# An antibody Fv against a PTS transporter IIB subunit

A site built from charged helices and adjoining loops poses a mixed chemical problem: a binder must replace the water around polar side chains and exposed backbone while also fitting the nonpolar groups between them. Here the site belonged to subunit IIB of a PTS mannose/fructose/sorbose transporter from Erysipelotrichaceae.

Target sequence: MQKVLISEIHQNREEETRMIRLLRIDERLIHGQVATTWTRQLGVNAIVVANDEAADNELVTMTLRMAAPPGIRVAVKNLRGAVNLLNDKRIADMKILIVADKPKDALELVRQVPGIPSVNIGNFGRVGDRHQRRSLTENFSASEEELEQLREMAELVRCEVQVLPTLPKRDLKQFL

Starting Fv: VH: EVQLVESGGGLVQPGGSLRLSCAASGFTLSKFWIHWVRQAPGKGLEWVASIYKGNDSISYADSVKGRFTISADTSKNTAYLQMNSLRAEDTAVYYCARPYQRALGYWGQGTLVTVSS VL: DIQMTQSPSSLSASVGDRVTITCRASQSIGNNLAWYQQKPGKAPKLLIYSADTLQSGVPSRFSGSRSGTDFTLTISSLQPEDFATYYCQQYYSSTLTFGQGTKVEIK

Here is the predicted structure of the unmutated complex.
């Protein structure tokens, strides 16, 4: 028992010491079965929503908390607050999915949070004015400004297109 | 093309001051962390200071805290290292660097600082 | 601060030899480790990031690996242009730290 337990602890500690599992770009932030599948796949116990507008709106914050699966803690922070939280060593034992709703915010998080291992490109560009955006994938559209943000982000961190965990990963650079 | 060019090195007496410049081209400096790394003659690499001008985040090595000040001027696309109260052990080639995939992917060619009586 | 202990401090090898350099972190850093090559009078050059990922333009004879807090740079068949000093560096924390360096000399 002790030998097996010690071996399992060593392997699990290496995986479990990585606090931040992923940063996902999704224009709906936390929603439906997509949020459920990602939290299960990543083995997270918390979601940090980094969004200025949501953090300033109690109804939106409550809606996001209700959209998360049972047992998953949700912190809704403005961008500065998210950076401060994610760099705080006192929560290093948490397992966190970060969600942002646009490339601009994701890029800033990557710049300021060195613990982000990769960025997942989920859904973006179908909400709002789509005239200035071109389709990069079936689920992701970007303006020229957003494309530049994505190019800069891809210089800093691995970026992969994958709407659901069961789909093949595609390197974002292939679409830029 | 991403380029970093250091300047401002030279000979200075102990207790003196010197300001180094890191001129960036091919990218907007305020959008990335900029690092200063030094190397004493015949010795290894030592990180000195970092700045992210986008939100004024700054970090220093313990060996230079209180003596060195890192800054940036976005209008000139240039980072600076103000070095005060210089000591002989600050003698080194000073490099500036920018990240690529979180590692230091882009380096300048360095500028030599010699602190000697 | 996270200490990076690099070994050996120097080595001599012949062209064609397999060369292994190791680096140990004083705590877990995940894959947040880079390897640099530096030739005399030149700036360091990034070889490997994320512990095992080759930078563009780096020859495939270079490889990196990780086992826990132990990291290895391997040159599978040493070439004359590979004599240089090699450094590991962690970027897990905001206080970046380098190994002491390994000088590789050609016999």
């Amino acid at each position: 028992m002790q030998k097996v337990l010690i071996s399992e602890i060593h392997q699990n500690r290496e995986e479990e010491t990585r606090m931040i599992r992923l940063l996902r770009i999704d224009e709906r932030l936390i929603h439906g079965q997509v949020a459920t599948t990602w939290t299960r796949q990543l083995g997270v116990n918390a979601i940090v929503v980094a969004n200025d507008e949501a953090a300033d709106n109690e109804l939106v914050t409550m809606t996001l908390r209700m959209a998360a699966p049972p047992g998953i803690r949700v912190a809704v922070k403005n961008l500065r607050g998210a950076v401060n939280l994610l760099n705080d060593k006192r929560i290093a034992d948490m397992k966190i999915l970060i969600v942002a709703d646009k490339p601009k915010d994701a890029l800033e998080l990557v710049r300021q949070v060195p613990g982000i291992p990769s960025v997942n490109i989920g859904n973006f560009g179908r909400v709002g004015d789509r005239h200035q955006r071109r389709s990069l994938t079936e689920n992701f559209s970007a303006s020229e400004e957003e494309l530049e943000q994505l190019r800069e982000m891809a210089e800093l961190v691995r970026c992969e297109v994958q709407v659901l965990p069961t789909l093949p990963k595609r390197d974002l650079k292939q679409f830029l | 093309e991403v380029q970093l060019v250091e300047s401002g090195g030279g000979l200075v007496q102990p207790g003196g001051s010197l300001r180094l410049s890191c001129a960036a081209s091919g990218f907007t400096l305020s959008k990335f962390w900029i690092h200063w790394v030094r190397q004493a003659p015949g010795k290894g690499l030592e990180w000195v200071a970092s700045i992210y001008k986008g939100n004024d985040s700054i970090s220093y090595a313990d060996s230079v805290k209180g003596r060195f000040t890192i800054s940036a001027d976005t209008s000139k696309n240039t980072a600076y290292l103000q070095m005060n109260s210089l000591r002989a052990e600050d003698t080194a080639v000073y490099y500036c660097a920018r990240p690529y995939q979180r590692a230091l992917g882009y380096w300048g060619q360095g500028t030599l600082v010699t602190v000697s009586s | 601060d996270i200490q990076m202990t690099q070994s050996p401090s120097s080595l001599s090898a012949s062209v064609g030899d397999r060369v292994t350099i190791t680096c140990r972190a004083s705590q877990s850093i995940g894959n947040n480790l880079a390897w640099y090559q530096q030739k005399p009078g030149k700036a360091p050059k990034l070889l490997i990031y994320s512990a095992d990922t080759l930078q563009s333009g780096v020859p495939s004879r270079f490889s990196g690996s990780r086992s826990g807090t132990d990291f290895t740079l391997t040159i599978s068949s040493l070439q004359p242009e590979d004599f240089a000093t090699y450094y590991c560096q962690q970027y897990y924390s905001s206080t970046l730290t380098f190994g002491q360096g390994t000088k590789v000399e050609i016999k």

Residues are numbered sequentially along each chain, not by an antibody scheme. All structures and outcomes were computed, and none was measured experimentally.

## Heavy CDR3 and its neighbouring loops

In round 1, heavy K31E/R102K was predicted to weaken binding relative to the starting design. Heavy K31 had formed a salt bridge with target E152, while heavy R102 hydrogen-bonded to the backbone of target V110, V113 and I116. The variant could not be placed reliably. Charge repulsion at E152 and lysine's more limited hydrogen bonding were both plausible causes.

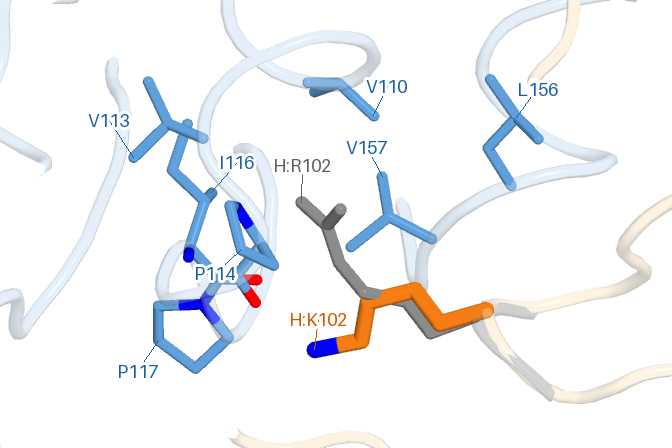
Heavy R102K laid onto the earlier pose near target V110, V113 and I116, with the old side chain gray, the new one orange and target residues blue. Each close-up shows one of several predicted models, with close polar atoms joined by dashes; the description keeps to bonds found in a majority of the models.

Heavy P99Q underperformed in silico in round 2. Proline had rested against target L156, and glutamine's placement was uncertain. A flexible, polar residue may have supported both this nonpolar contact and the loop's shape less well.

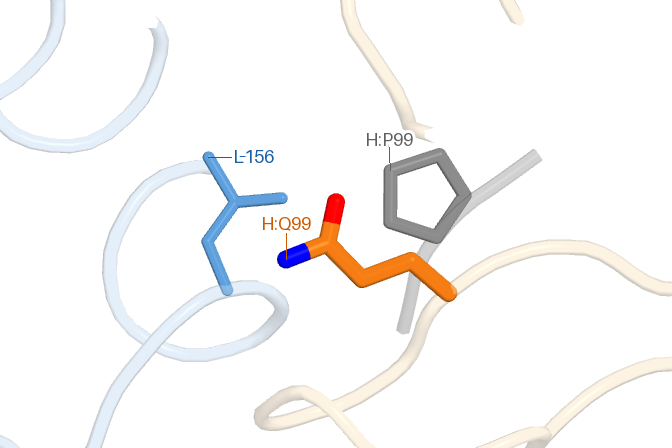
Heavy P99Q beside target L156.

Round 3, heavy Y100H, came out behind in the prediction. Tyrosine had lain against target E155 and hydrogen-bonded to K173. No dependable pose emerged, but the shorter histidine may have been unable to do both.

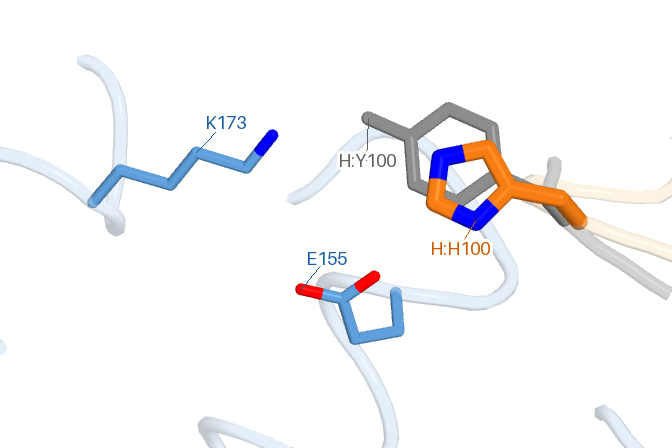
Heavy Y100H with target E155 and K173.

Heavy K31R/Y52R was predicted to be damaging in round 4. Heavy Y52 had hydrogen-bonded to target E108 and covered R111 and Q112, while heavy K31 touched target R111 and E152. The new contacts were unresolved. Arginines may have fitted poorly beside the positive R111, though neither edit could be blamed alone.

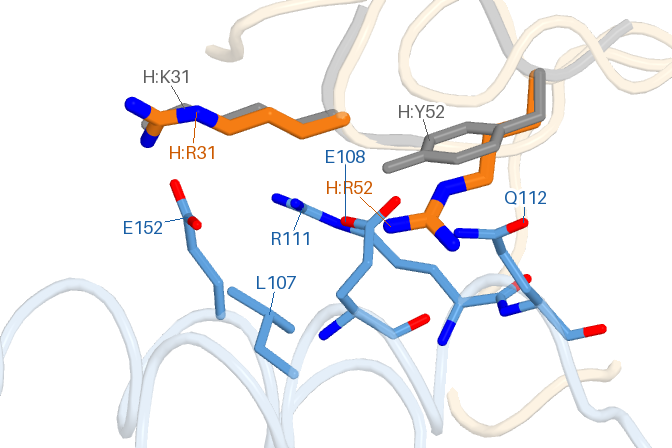
Heavy K31R/Y52R laid onto the earlier pose near target E108, R111, Q112 and E152.

In round 5, heavy Y100K underperformed in silico and gave no reliable pose. Lysine could in principle pair with target E155, but it would also approach the positive K173. Together with the histidine result, this suggested that tyrosine's neutral ring and hydroxyl suited the mixed charges.

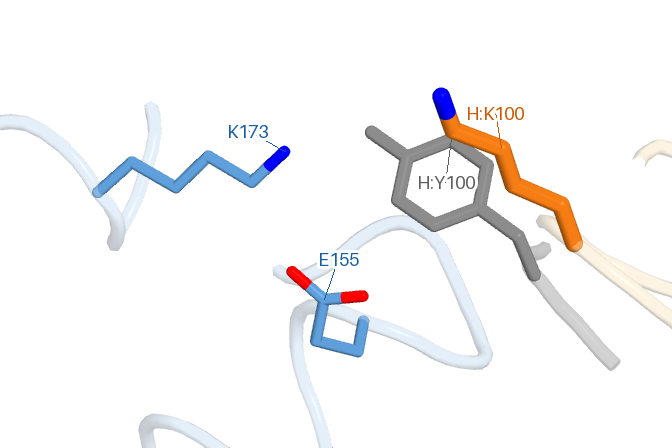
Heavy Y100K with target E155 and K173.

Heavy K31G/Q101Y came out behind in the prediction for round 6. Heavy Q101 had hydrogen-bonded to the backbone of target A154 and R158. The variant's geometry was uncertain, but it lacked both that amide and the lysine that paired with target E152, and either loss could have mattered.

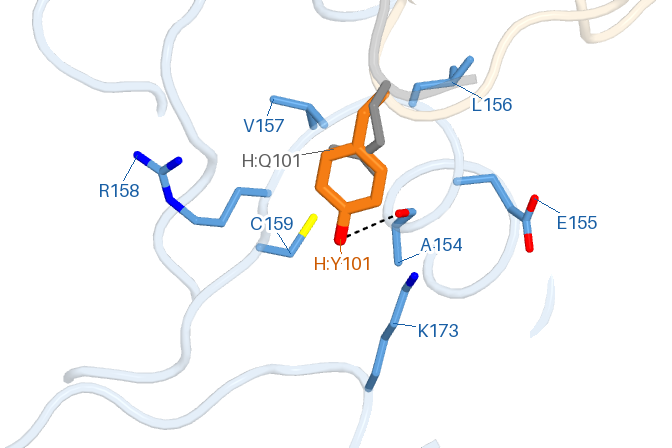
Heavy Q101Y near target A154, V157 and R158.

Round 7, heavy R102M, was predicted to weaken binding, so the starting design remained the running best. No trustworthy pose was found. Methionine might suit target P114, but its side chain cannot donate hydrogen bonds to backbone carbonyls as arginine did, which probably cost it.

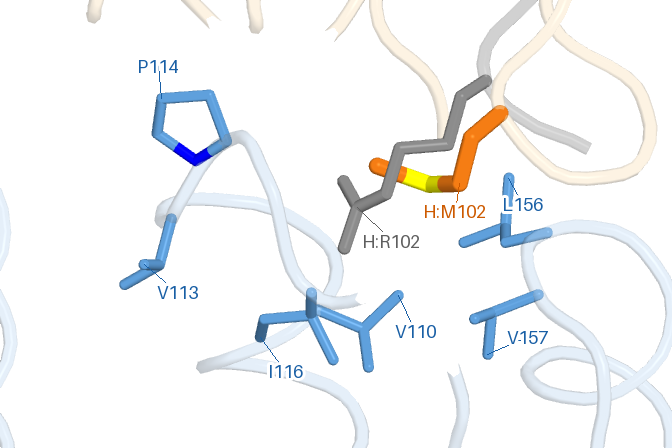
Heavy R102M near target V110, V113, P114 and I116.

## Light CDR3

Light S94A was predicted to be advantageous in round 8 and was carried forward. Neither serine nor alanine touched the target consistently. The pose shifted and heavy F32 lost its contact with target E152, but these changes did not explain the gain.

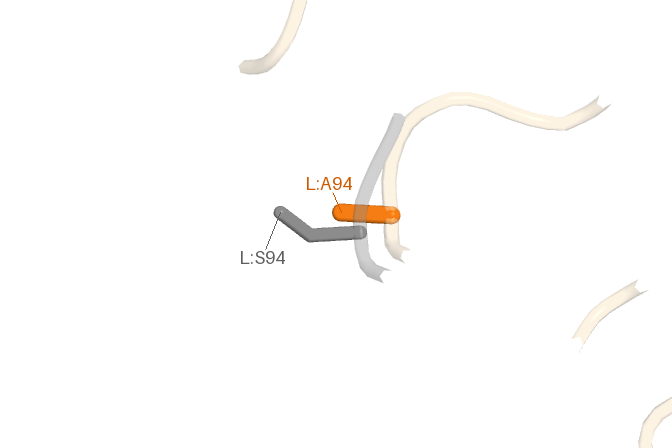
Light S94A, with no target residue close enough to draw.

## Heavy CDR2 and CDR3 at the helix ends

In round 9, heavy N55G fell far behind the running best in the prediction. Asparagine had hydrogen-bonded to target Q112, and the variant had no well-defined pose. Glycine removed the amide and may also have loosened the loop.

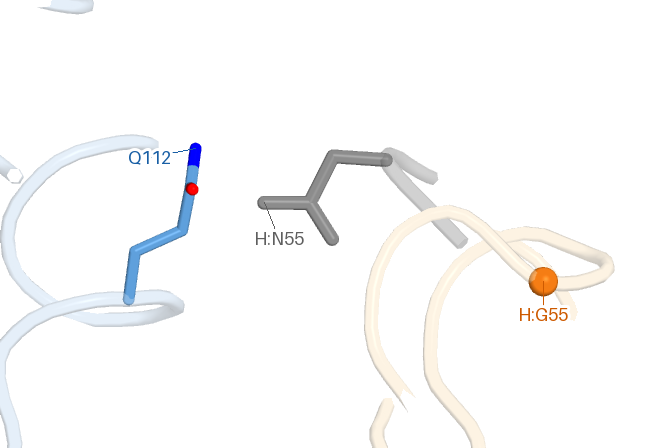
Heavy N55G laid onto the earlier pose beside target Q112.

Heavy R98K underperformed in silico in round 10. Arginine had formed a salt bridge with target E155, whereas lysine could not be positioned with confidence. Since the charge was retained, arginine's reach or forked hydrogen-bonding geometry probably mattered.

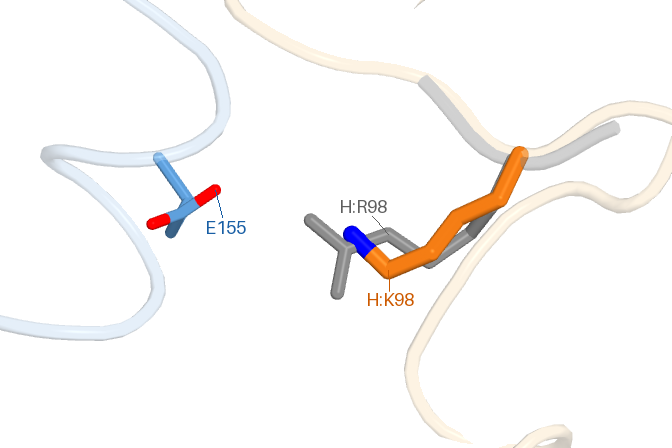
Heavy R98K beside target E155.

Round 11, heavy Q101H, was predicted to weaken binding greatly. Glutamine had by then been hydrogen-bonding to the backbone of target A154, V157 and R158. Histidine's contacts were unresolved, but its rigid ring may not have reproduced the amide's arrangement of donor and acceptor.

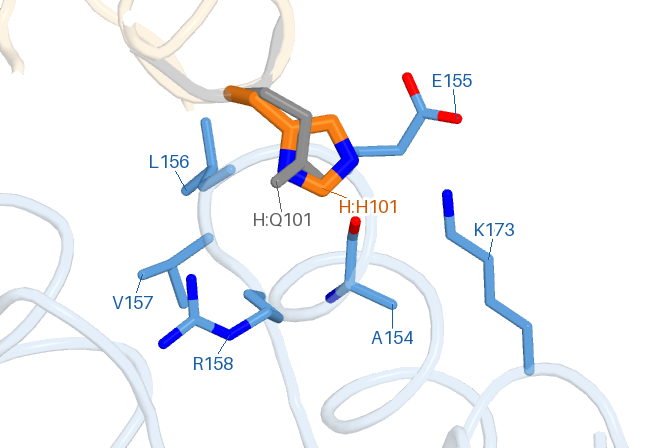
Heavy Q101H laid onto the earlier pose near target A154, V157 and R158.

Heavy R102Y outperformed the running best in silico in round 12 and was kept. Tyrosine preserved the hydrogen bonds to the backbone of target V110 and V113, the contact with P114 and the main-chain bond to L156. It gave up the hydrogen bond to I116 but settled against I116 and V157. Elsewhere, heavy N55 lost its bond to target Q112. The likely benefit was a broader nonpolar fit from a side chain that still donated hydrogen bonds.

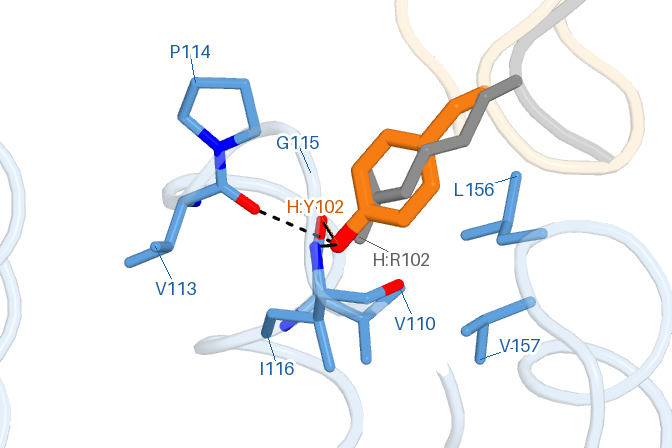
Heavy R102Y among target V110, V113, P114, I116 and V157.

In round 13, heavy Q101Y, now on its own, was predicted to be severely damaging. No convincing pose replaced the one in which glutamine bonded to the backbone of target A154 and R158. As with histidine, a ring seemed a poor substitute for a slender amide.

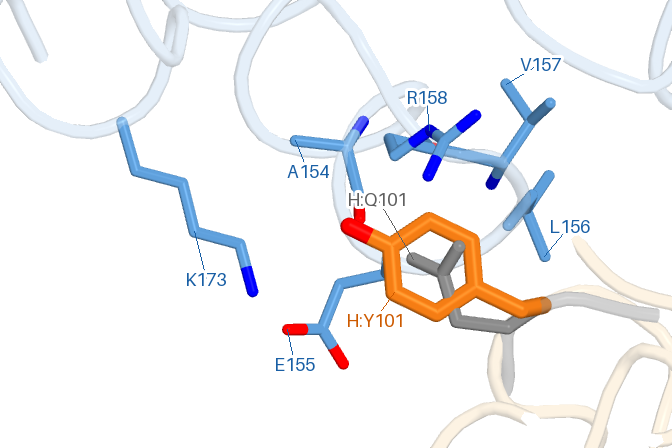
Heavy Q101Y laid onto the earlier pose near target A154, V157 and R158.

## Around target R111, Q112 and the adjoining loop

Heavy W33Q was predicted to strengthen binding in round 14 and joined the running best. Like tryptophan, glutamine hydrogen-bonded to the backbone of target R111. Heavy K31 gained contact with R111, and heavy N55 leaned on target Q112 and bonded to it again. Meanwhile, heavy Y52 lost a hydrogen bond to R111, and heavy P99 lost contact with target L156. The smaller side chain may have let its neighbours settle more favorably.

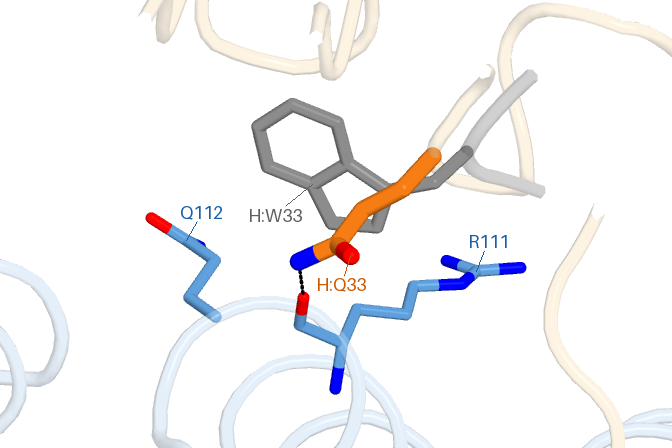
Heavy W33Q with target R111 and Q112.

Round 15 combined heavy Y52R with light G30V and came out far behind in the prediction. Heavy Y52 had bonded to target E108 and lain against R111 and Q112, while light G30 only grazed target M19. The new arrangement was uncertain. Losing the aromatic ring would fit round 4 as well, but Y52R was never tried alone, and valine may have strained the light-chain loop.

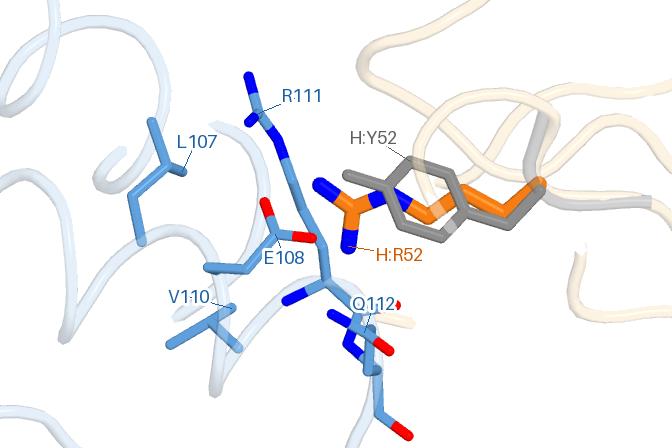
Heavy Y52R laid onto the earlier pose near target E108, R111 and Q112.

Heavy Y102Q underperformed by a wide margin in silico in round 16. Glutamine kept the main-chain bond to target L156, but bonded to the backbone of G115 and I116 instead of V110 and V113. Tyrosine's close fit against V110, P114, I116 and V157 disappeared, suggesting that hydrogen bonding alone was insufficient here.

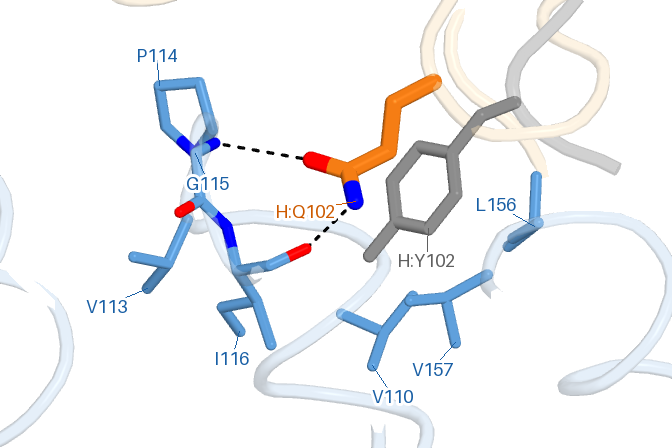
Heavy Y102Q among target V110, P114, G115, I116 and V157.

In round 17, heavy F32Y/S57L was predicted to be advantageous and was kept. Heavy Y32 rested on target L156 as phenylalanine had, while heavy L57 reached target Q112, where serine had made no lasting contact. Light Y92 also gained contact with target M19. Extra buried surface may have helped, but the two edits' contributions could not be separated.

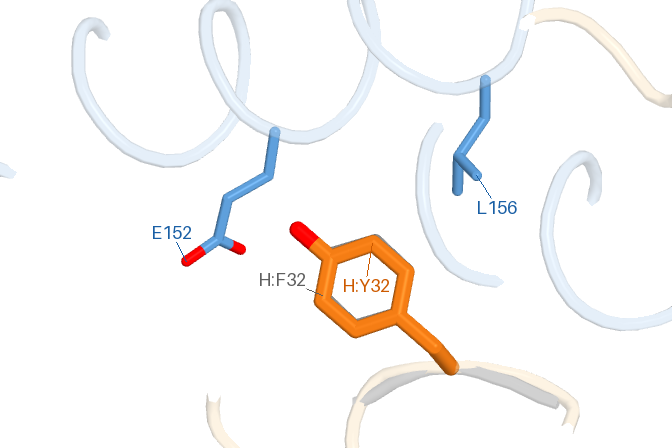
Heavy F32Y near target E152 and L156.

## The whole interface

The overall best carried heavy F32Y/W33Q/S57L/R102Y and light S94A. It came out far ahead of the start in the prediction, with a confidently modelled interface.

Final Fv: VH: EVQLVESGGGLVQPGGSLRLSCAASGFTLSKYQIHWVRQAPGKGLEWVASIYKGNDLISYADSVKGRFTISADTSKNTAYLQMNSLRAEDTAVYYCARPYQYALGYWGQGTLVTVSS VL: DIQMTQSPSSLSASVGDRVTITCRASQSIGNNLAWYQQKPGKAPKLLIYSADTLQSGVPSRFSGSRSGTDFTLTISSLQPEDFATYYCQQYYSATLTFGQGTKVEIK

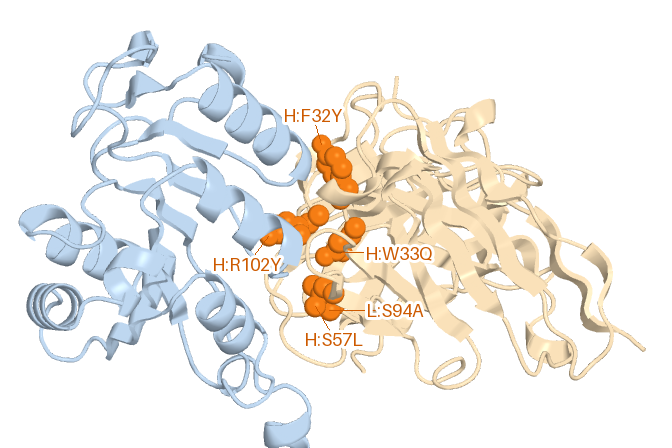
The final complex, with the target pale blue, the binder pale orange and side chains that differ from the start as orange spheres.

The predictions favored a heavy CDR3 that engaged the target's exposed backbone. Heavy position 101 did best with glutamine's amide, and heavy 102 with tyrosine, which combined a hydrogen-bond donor with a broad nonpolar face. Nearby, they favored keeping heavy P99, along with heavy R98 and Y100 against target E155.

Around target E108, R111 and Q112, the preferred design used polar groups at heavy Q33 and N55, an aromatic ring at Y52 and a nonpolar side chain at L57. Heavy K31 paired with target E152, and heavy Y32 covered target L156. Light R66 paired with target E14 and light Y92 met target R18 and M19, although neither light position was varied.

The predictions argued against rings at heavy 101, glycine at heavy 55, lysine at heavy 98 or 100, and side chains at heavy 102 that offered only hydrogen bonding or only nonpolar contact.